# Mutational analysis of a minibinder against a TetR/AcrR family regulator

The target was a TetR/AcrR family transcriptional regulator from Actinomycetes, or possibly one domain of it. The site was largely helical, spanning target residues Asp66 to Arg95 and His171 to Glu182, and mixed charged side chains with nonpolar ones. All structures and outcomes described here were computed, not measured.

Target sequence: MARPVDHEKRAELLAEVVEYLDRHGVAELSLRKAGAELGTSARMLVYYFGTKEALVAEALASTRPDVDTYFDAADDHEGLLAIALATWGEMVRGRQRRGVRLLLETMSLAARPKHPHRPFAVEQVQVWVGPLTTAFERLGHPHADAEARATALVSGLRGLALDRYVTRDPHRTDAAARTLIEAVIAERVPH

Starting binder sequence: KKISKEDQKKIKKLAKQLRKLADDLYSSSDDDDDDDDDDGDKAFSKMQKNMDEMMKLLQKYKQ

Computed backbone of the complex, before any changes:
């Protein structure tokens, strides 16, 4: 019988999974243990989400904003700068903090040879670099330059977020993030 | 669907306000290790609300 998935119930369970992963991490994830703690079963987690790698990928996707339009407000360098500064705040003080911690753990696992998380971790880079590259292109940057700037911001801010989570040094890491963002989003200076 | 001129103005004003809030939050030299959700969290809360408003306006044009 091909019954539609109960999307409301699935969404509620996914939110609980995100909370579970925040407490327990990704590296030792067991669907049996997660099912038991969440008041369901490994079988139900497989039914809704598939493999544990797919579950983690969906949890990560649920923690990020709508990336496709995220930078559409940036019609000049000042606008892009403002959005990037706000995003740093979300990564280290706000709603994206939990998702970024989870992402960084997943990326670390995925860096090992042939790790099952790798295709999903590659997507987590691409999903942000793509729209940000487009934003830089709209501002007049050629593709190669736009992609390099987008990559520097995405990967650089994630590294600074990791530093922030470990050291809990807001003065130094906020200053570093501002320095990085301002340097990368600088307007081109005429020669 | 193109963003209306009215909404473009709102988004631009929100972005300008966002930059000011970020300047206050990240260039402050006061000690934020108290981080009991007093001054730092108030400034961030305003930034978050500002960003939420901007994203909500943009969502109108996603569909």
């Amino acid at each position: 019988m091909a019954r539609p998935v109960d999307h409301e119930k699935r969404a509620e369970l996914l939110a609980e999974v995100v909370e579970y992963l925040d407490r327990h991490g990704v590296a030792e994830l067991s669907l049996r243990k997660a099912g038991a703690e969440l008041g369901t079963s490994a079988r139900m987690l497989v039914y809704y989400f598939g493999t544990k790698e797919a579950l983690v990928a969906e949890a990560l996707a649920s923690t990020r904003p709508d990336v496709d339009t995220y930078f559409d407000a940036a019609d000049d360098h000042e606008g892009l700068l403002a959005i990037a500064l706000a995003t740093w705040g979300e990564m280290v003080r706000g709603r994206q903090r939990r998702g970024v911690r989870l992402l960084l753990e997943t990326m670390s696992l995925a860096a090992r040879p042939k790790h099952p998380h790798r295709p999903f971790a590659v997507e987590q880079v691409q999903v942000w670099v793509g729209p940000l590259t487009t934003a830089f292109e709209r501002l007049g940057h050629p593709h190669a330059d736009a992609e390099a700037r987008a990559t520097a911001l995405v990967s650089g801010l994630r590294g600074l977020a990791l530093d922030r989570y470990v050291t809990r040094d807001p003065h130094r890491t906020d200053a570093a993030a501002r320095t990085l963002i301002e340097a990368v989003i600088a307007e081109r200076v005429p020669h | 669907k193109k963003i209306s001129k009215e909404d473009q103005k709102k988004i631009k004003k929100l972005a300008k306000q966002l930059r000011k809030l970020a300047d206050d939050l990240y260039s402050s030299s006061d000690d934020d290790d108290d981080d009991d959700d007093d001054d730092g969290d108030k400034a961030f809360s305003k930034m978050q609300k500002n960003m939420d408003e901007m994203m909500k306006l943009l969502q109108k044009y996603k569909q």

The 63-residue binder had two helices joined by a loop. All mutations were in the binder, and every residue numbered 66 or above belongs to the target. Each variant was built on and compared with the reference, the leading design at that point, which was initially the starting binder.

(1) p.Lys12Ala + p.Leu25His + p.Ser27Gln + p.Asp32Glu gave a poorer predicted binder. Lys12, in the first helix, had formed salt bridges with target Asp75 and Asp76, which alanine could not maintain. His25 still lay against Arg93, while loop positions 27 and 32 had little contact before or after. The lost charge pairing was a plausible cause, though it was not tested alone.

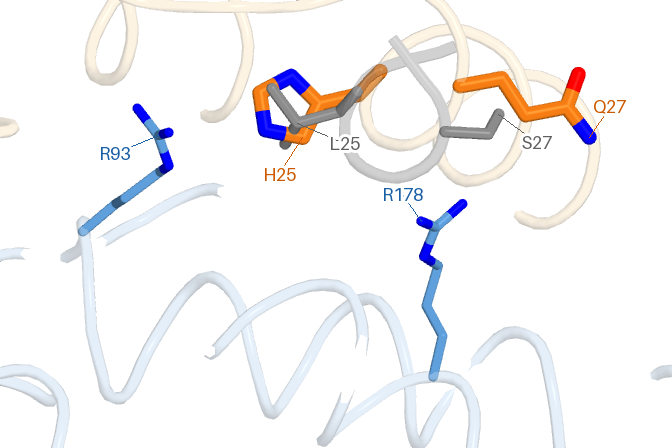
p.Leu25His and p.Ser27Gln with target Arg93 and Arg178; close-ups show old side chains in gray, new ones in orange and target residues in blue. Only one of the repeated predictions is pictured each time, with dashes for its possible hydrogen bonds; the text follows the consensus of the predictions, so the two can differ.

(2) p.Met54Pro + p.Gln59His underperformed severely in silico, and the binder could not be placed reliably. In the second helix, Met54 had rested against target Ala73 and Ile83, and Gln59 had hydrogen-bonded to Asp66. Proline lacks a backbone amide hydrogen and may have disrupted this helix.

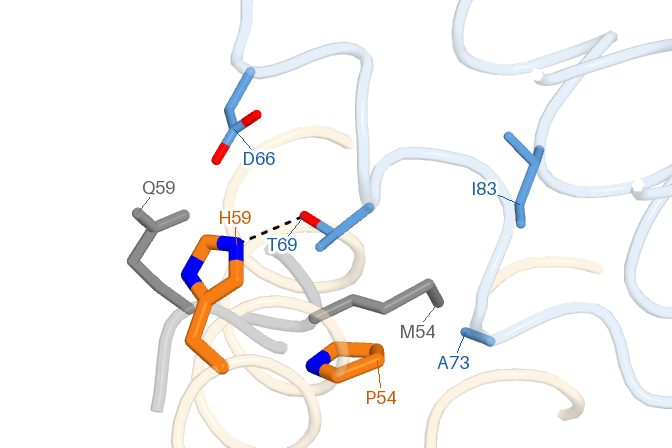
p.Met54Pro and p.Gln59His with target Asp66, Thr69, Ala73 and Ile83.

(3) p.Leu25Met + p.Asp52Gln was predicted to destabilize the complex. Met25 preserved the contact with target Arg93, but neutral Gln52 lost the salt bridge from the second helix to Arg95. Binder Met54 also parted from Ile83. Removing the negative charge at position 52 seemed the likelier cause.

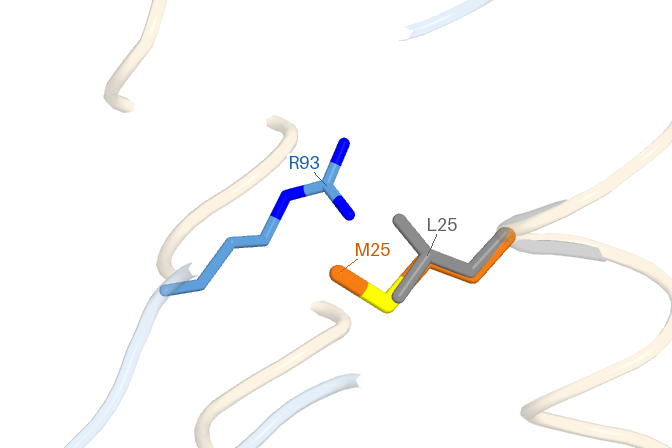
p.Leu25Met with target Arg93.

(4) p.Phe44Ile + p.Lys62Leu left predicted binding essentially unchanged, and the reference was retained. The smaller Ile44 reached target Gly89 and Arg93 but no longer Glu90 or Gly94. Near the C-terminus, Leu62 touched Thr69 but gave up salt bridges to Asp66 and Asp68. New contacts from binder Gln48 to the Arg95 backbone and from Met51 to Ala86 may have compensated.

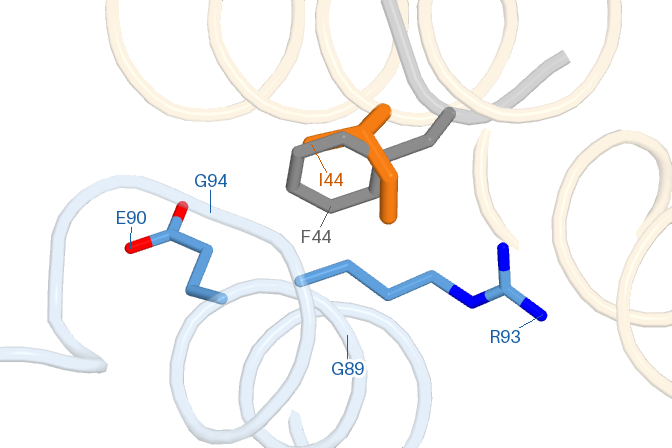
p.Phe44Ile with target Gly89, Glu90, Arg93 and Gly94.

(5) p.Arg19Phe + p.Phe44Glu + p.Met54Tyr + p.Lys62Asn was a far poorer predicted binder, with no dependable binding mode. Arg19, in the first helix, had paired its charge with target Glu78 and lain along Leu81. Phenylalanine could not supply that charge, and Glu44 put an acid where a ring had contacted Glu90. Either change could have contributed, as could the bulkier Tyr54 or uncharged Asn62.

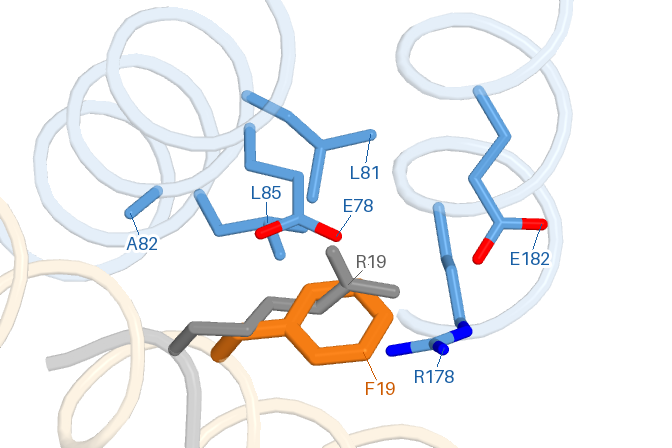
p.Arg19Phe with target Glu78, Leu81, Ala82, Leu85, Arg178 and Glu182.

(6) p.Gly40Phe + p.Phe44Tyr + p.Gln48Tyr + p.Met51Gly was predicted to destabilize the complex greatly, leaving its geometry uncertain. All lay in the second helix, where Gly40 had made no lasting contact, Gln48 had hydrogen-bonded to target Glu90 and Met51 had met Tyr70. Added bulk may have crowded the interface, while Gly51 removed a nonpolar side chain and probably loosened the helix.

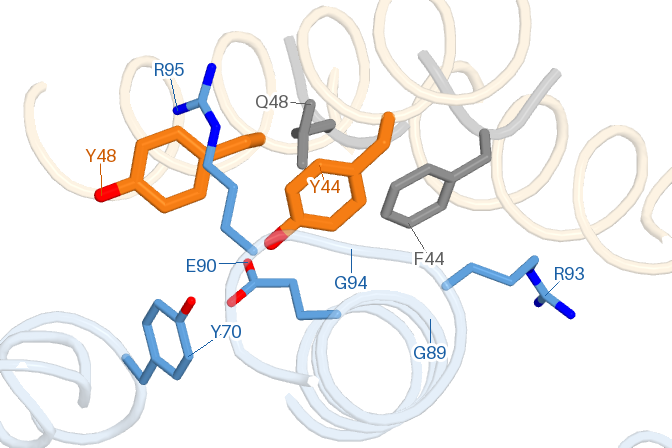
p.Phe44Tyr and p.Gln48Tyr with target Tyr70, Gly89, Glu90, Arg93, Gly94 and Arg95.

(7) p.Lys12Arg + p.Leu18Met outperformed the reference in silico and replaced it. Arg12 kept the salt bridge to target Asp75 but not to Asp76, and Met18, also in the first helix, touched Ala82 but no longer Ala86. Arginine's guanidinium group pairs well with a carboxylate, but the contacts did not explain the gain, and neither mutation could be credited separately.

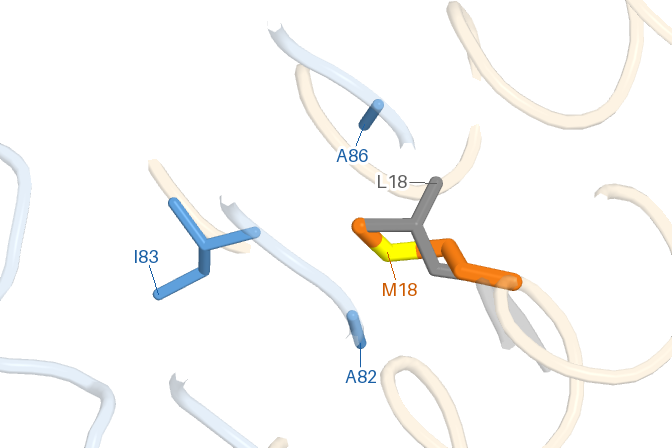
p.Leu18Met with target Ala82, Ile83 and Ala86.

(8) p.Ile3Lys + p.Arg19Glu + p.Phe44Ile + p.Gln48Phe underperformed by a wide margin in silico and yielded no trustworthy placement. Glu19 reversed the charge facing target Glu78, and Phe48 could not hydrogen-bond to Glu90. These were the stronger suspects, since Ile3 had only grazed Asp72 and Ile44 had been tolerated in variant 4.

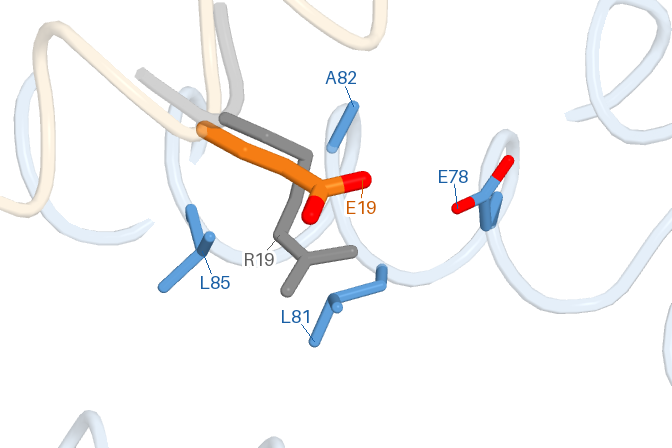
p.Arg19Glu with target Glu78, Leu81, Ala82 and Leu85.

(9) p.Asp23Ile + p.Gly40Ala + p.Gln48Arg + p.Met54Lys produced a much poorer predicted binder whose position on the target was unresolved. Ile23 removed the acid that had paired with target Arg178, and Lys54 brought a charge to the nonpolar Ala73 and Ile83. Both were plausible liabilities. Arg48 also replaced the glutamine bonded to Glu90, whereas position 40 had been peripheral.

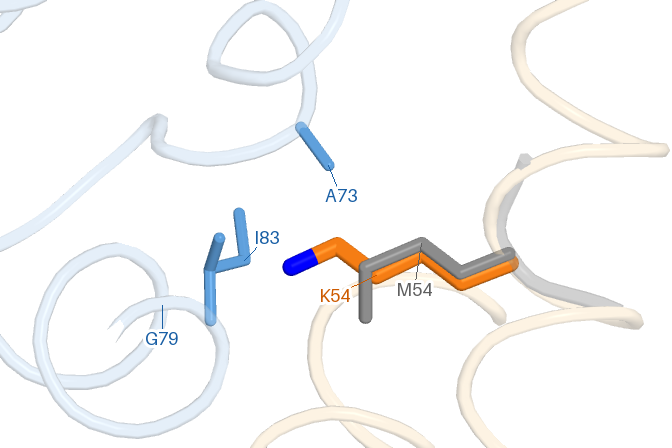
p.Met54Lys, with the variant laid onto the earlier design's pose, and target Ala73, Gly79 and Ile83.

(10) p.Ile11Arg + p.Asp30Pro underperformed in silico. Ile11, in the first helix, had simply touched target Ala73; arginine added a hydrogen bond to its backbone and a salt bridge to Asp75. In the loop, Pro30 lost a faint contact with His171, to which the backbone of binder Ser28 now bonded. The contacts did not account for the decline.

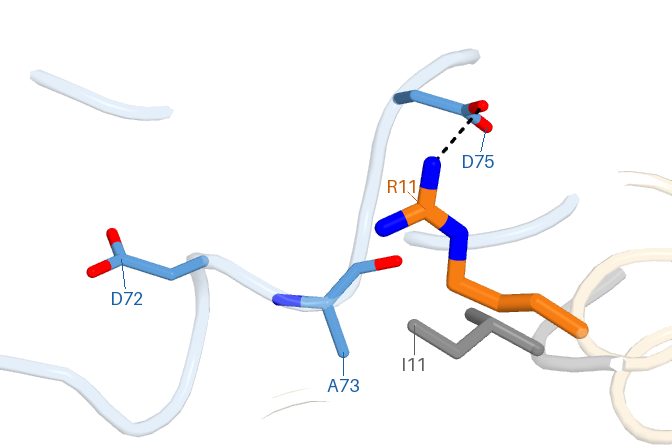
p.Ile11Arg with target Asp72, Ala73 and Asp75.

(11) With p.Leu25Met + p.Asp52Tyr, the complex was predicted to be less stable. Met25 only brushed target Arg93 and Asp174, and Tyr52 lost the Arg95 salt bridge, although binder Arg12 gained one with Asp76. This again suggested a need for an acid at position 52, but Met25 was shared with variant 3, so their effects could not be separated.

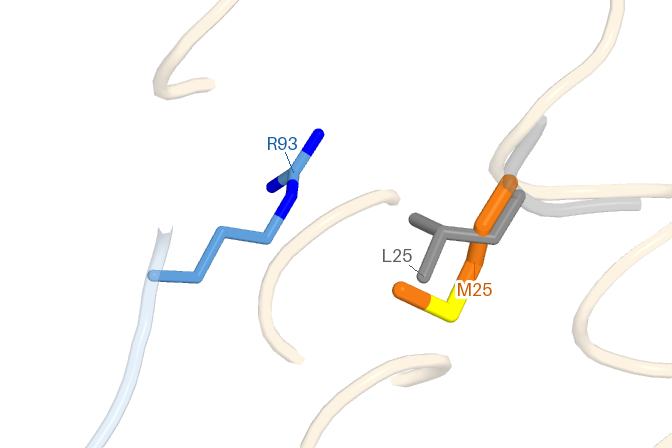
p.Leu25Met with target Arg93.

(12) p.Arg12His + p.Arg19Leu + p.Ala22Lys + p.Asp52Ser was predicted to be strongly destabilizing, and no credible arrangement emerged. It removed the charged partners of target Asp75, Glu78 and Arg95 together. It also put a long, charged lysine where the small Ala22 had fitted against Leu85, probably compounding the loss.

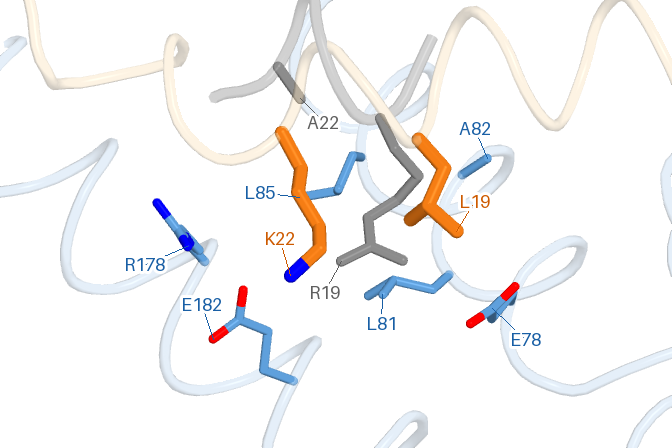
p.Arg19Leu and p.Ala22Lys with target Glu78, Leu81, Ala82, Leu85, Arg178 and Glu182.

(13) p.Ala15Gln + p.Asp23Thr + p.Leu25Pro + p.Leu58Asp was a markedly poorer predicted binder. The binder shifted, and although Gln15 gained a hydrogen bond to the target Ala73 backbone, Thr23 lost the Arg178 salt bridge and binder Tyr26 left Leu85. Asp58, in the second helix, sat close to the like-charged Asp72. Repulsion there and distortion of the first helix by Pro25 may both have contributed.

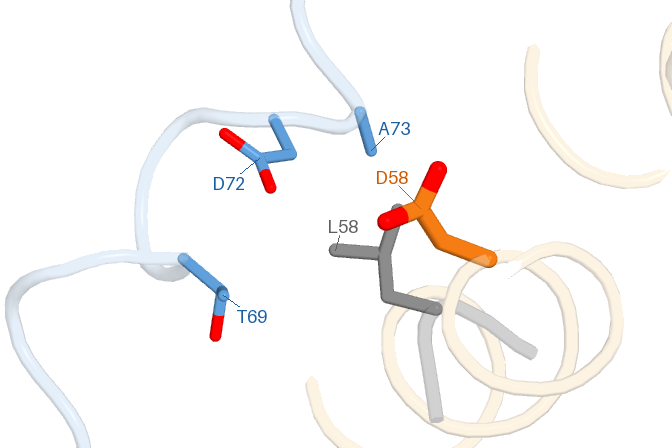
p.Leu58Asp with target Thr69, Asp72 and Ala73.

(14) p.Arg19His + p.Asp30Asn + p.Phe44Ser + p.Met54Ile fell far below the reference in silico, without a reliable docking position. Histidine, shorter and mostly neutral, was unlikely to replace Arg19 at target Glu78, and Ser44 removed the ring that had covered Gly89, Glu90, Arg93 and Gly94. Asn30 and Ile54 were chemically milder changes but could not be excluded.

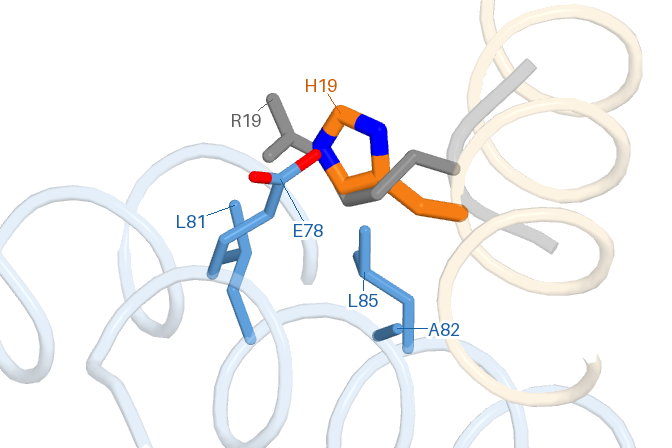
p.Arg19His with target Glu78, Leu81, Ala82 and Leu85.

(15) p.Met18Leu + p.Ser28Tyr + p.Met51Phe + p.Leu58Val was a better predicted binder and became the reference. In the loop, Ser28 had scarcely reached target His171, whereas Tyr28 lay against Ala175 and Arg178 and hydrogen-bonded to Thr179. The backbones of binder Asp23 and Tyr26 also bonded to Arg178. Phe51 added Ala86 to its contacts with Tyr70 and Ile83, the restored Leu18 regained Ala86, and Val58 stayed against Asp72 and Ala73. The new aromatic contacts may have outweighed those lost by binder Met54 and Met55, although no mutation was isolated.

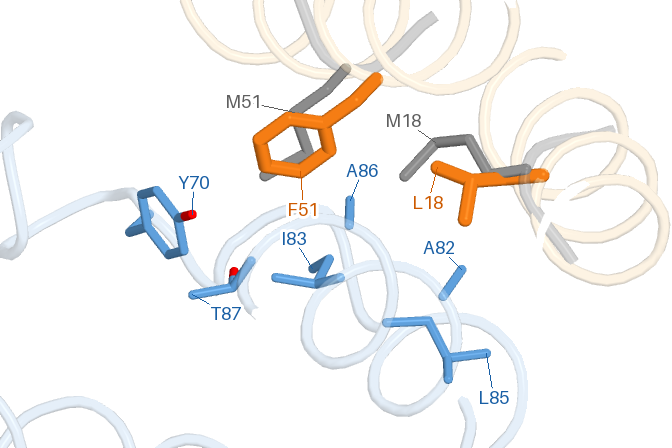
p.Met51Phe and p.Met18Leu with target Tyr70, Ala82, Ile83, Leu85, Ala86 and Thr87.

(16) p.Arg19Met + p.Tyr26Ile + p.Tyr28Asn + p.Phe44His was predicted to destabilize the complex severely, and the binder's placement became uncertain. Loop residue Tyr26 had hydrogen-bonded to the backbone of target Leu85 and Gly89 while contacting Leu85, Trp88, Asp174 and Arg178. Isoleucine offered neither ring nor hydroxyl. Losing the Tyr28 ring, the Arg19 charge and the nonpolar Phe44 probably added to the effect.

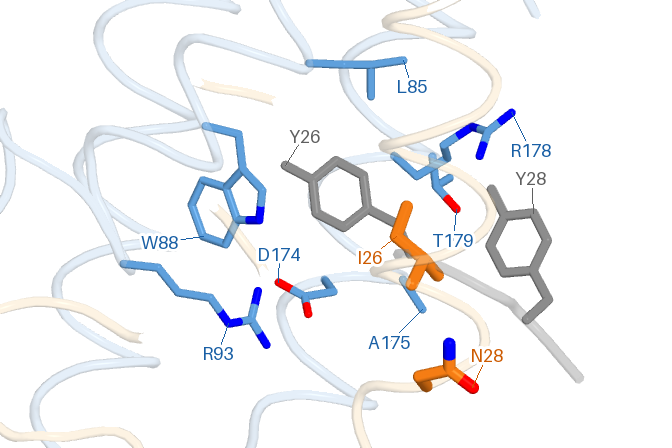
p.Tyr26Ile and p.Tyr28Asn with target Leu85, Trp88, Arg93, Asp174, Ala175, Arg178 and Thr179.

(17) p.Asp23Tyr + p.Leu25Tyr underperformed in silico. Tyr23 replaced a like-charge approach to target Glu182 with a hydrogen bond, and Tyr25 bonded to Arg93. However, the salt bridge and backbone bond from position 23 to Arg178 disappeared, and binder Tyr26 lost its hydrogen bonds to Gly89 and Arg178. The added rings apparently did not compensate for this disturbed network.

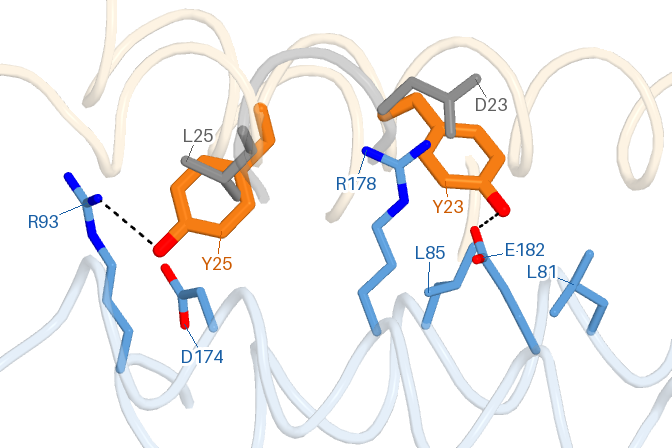
p.Asp23Tyr and p.Leu25Tyr with target Leu81, Leu85, Arg93, Asp174, Arg178 and Glu182.

(18) p.Gln8Asp + p.Asp23Ala + p.Leu25Asn + p.Tyr26Gln gave a far poorer predicted binder. Gln8 had hydrogen-bonded to target Asp75 and the Ala73 backbone, but Asp8 made no persistent contact, nor did Ala23 or Asn25. Gln26 touched only Arg178. The binder shifted and its unchanged Tyr28 lost Ala175, Arg178 and Thr179, suggesting that this tyrosine relied on its neighbours for positioning.

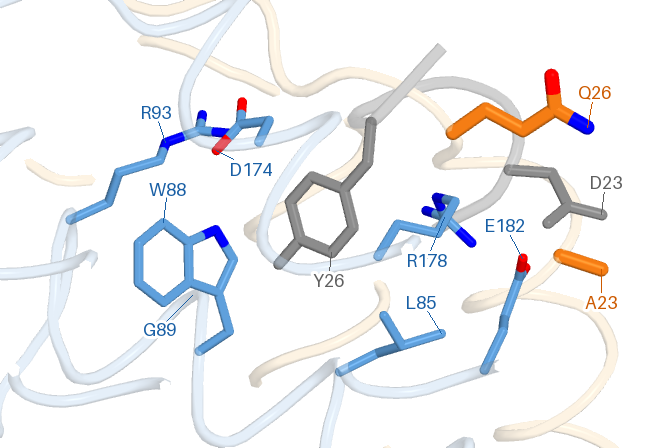
p.Tyr26Gln and p.Asp23Ala with target Leu85, Trp88, Gly89, Arg93, Asp174, Arg178 and Glu182.

Variant 15 was the best design overall, a far better predicted binder than the starting sequence, with a confidently modelled interface. Its net changes were p.Lys12Arg + p.Ser28Tyr + p.Met51Phe + p.Leu58Val.

Final binder sequence: KKISKEDQKKIRKLAKQLRKLADDLYSYSDDDDDDDDDDGDKAFSKMQKNFDEMMKLVQKYKQ

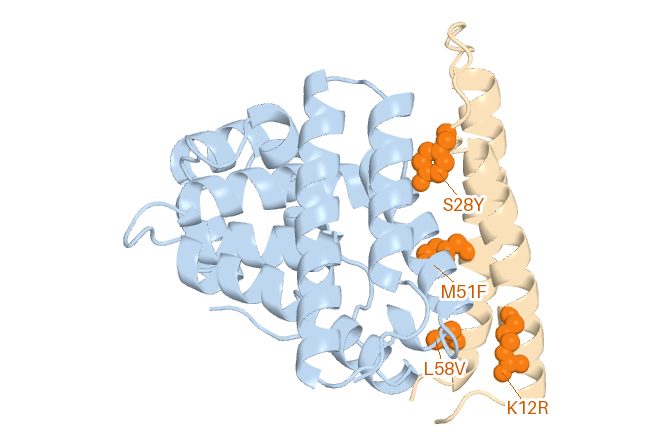
The final complex, with the target in pale blue, the binder in pale orange and side chains that differ from the start as orange spheres.

The predictions favored a nonpolar core with matched charges around it, although the combined mutations left individual roles inferred. The core comprised binder Leu18 against target Ala82 and Ala86, a small residue at 22 against Leu85, a large hydrophobe at 44 over Gly89 and Arg93, and Phe51 against Tyr70, Ile83 and Ala86. Tyrosines at 26 and 28 supplied both rings and hydrogen bonds, the former around Leu85, Trp88 and Gly89 and the latter from Ala175 to Thr179. Basic residues at 12 and 19 suited Asp75 and Glu78, acids at 23 and 52 suited Arg178 and Arg95, and Gln48 suited Glu90.

The predictions disfavored removing or reversing those charges, replacing Leu25 or Tyr26, introducing proline into a helix, and placing an acid at 58 or a charge at 22 or 54. Extra polar contacts did not by themselves improve predicted binding.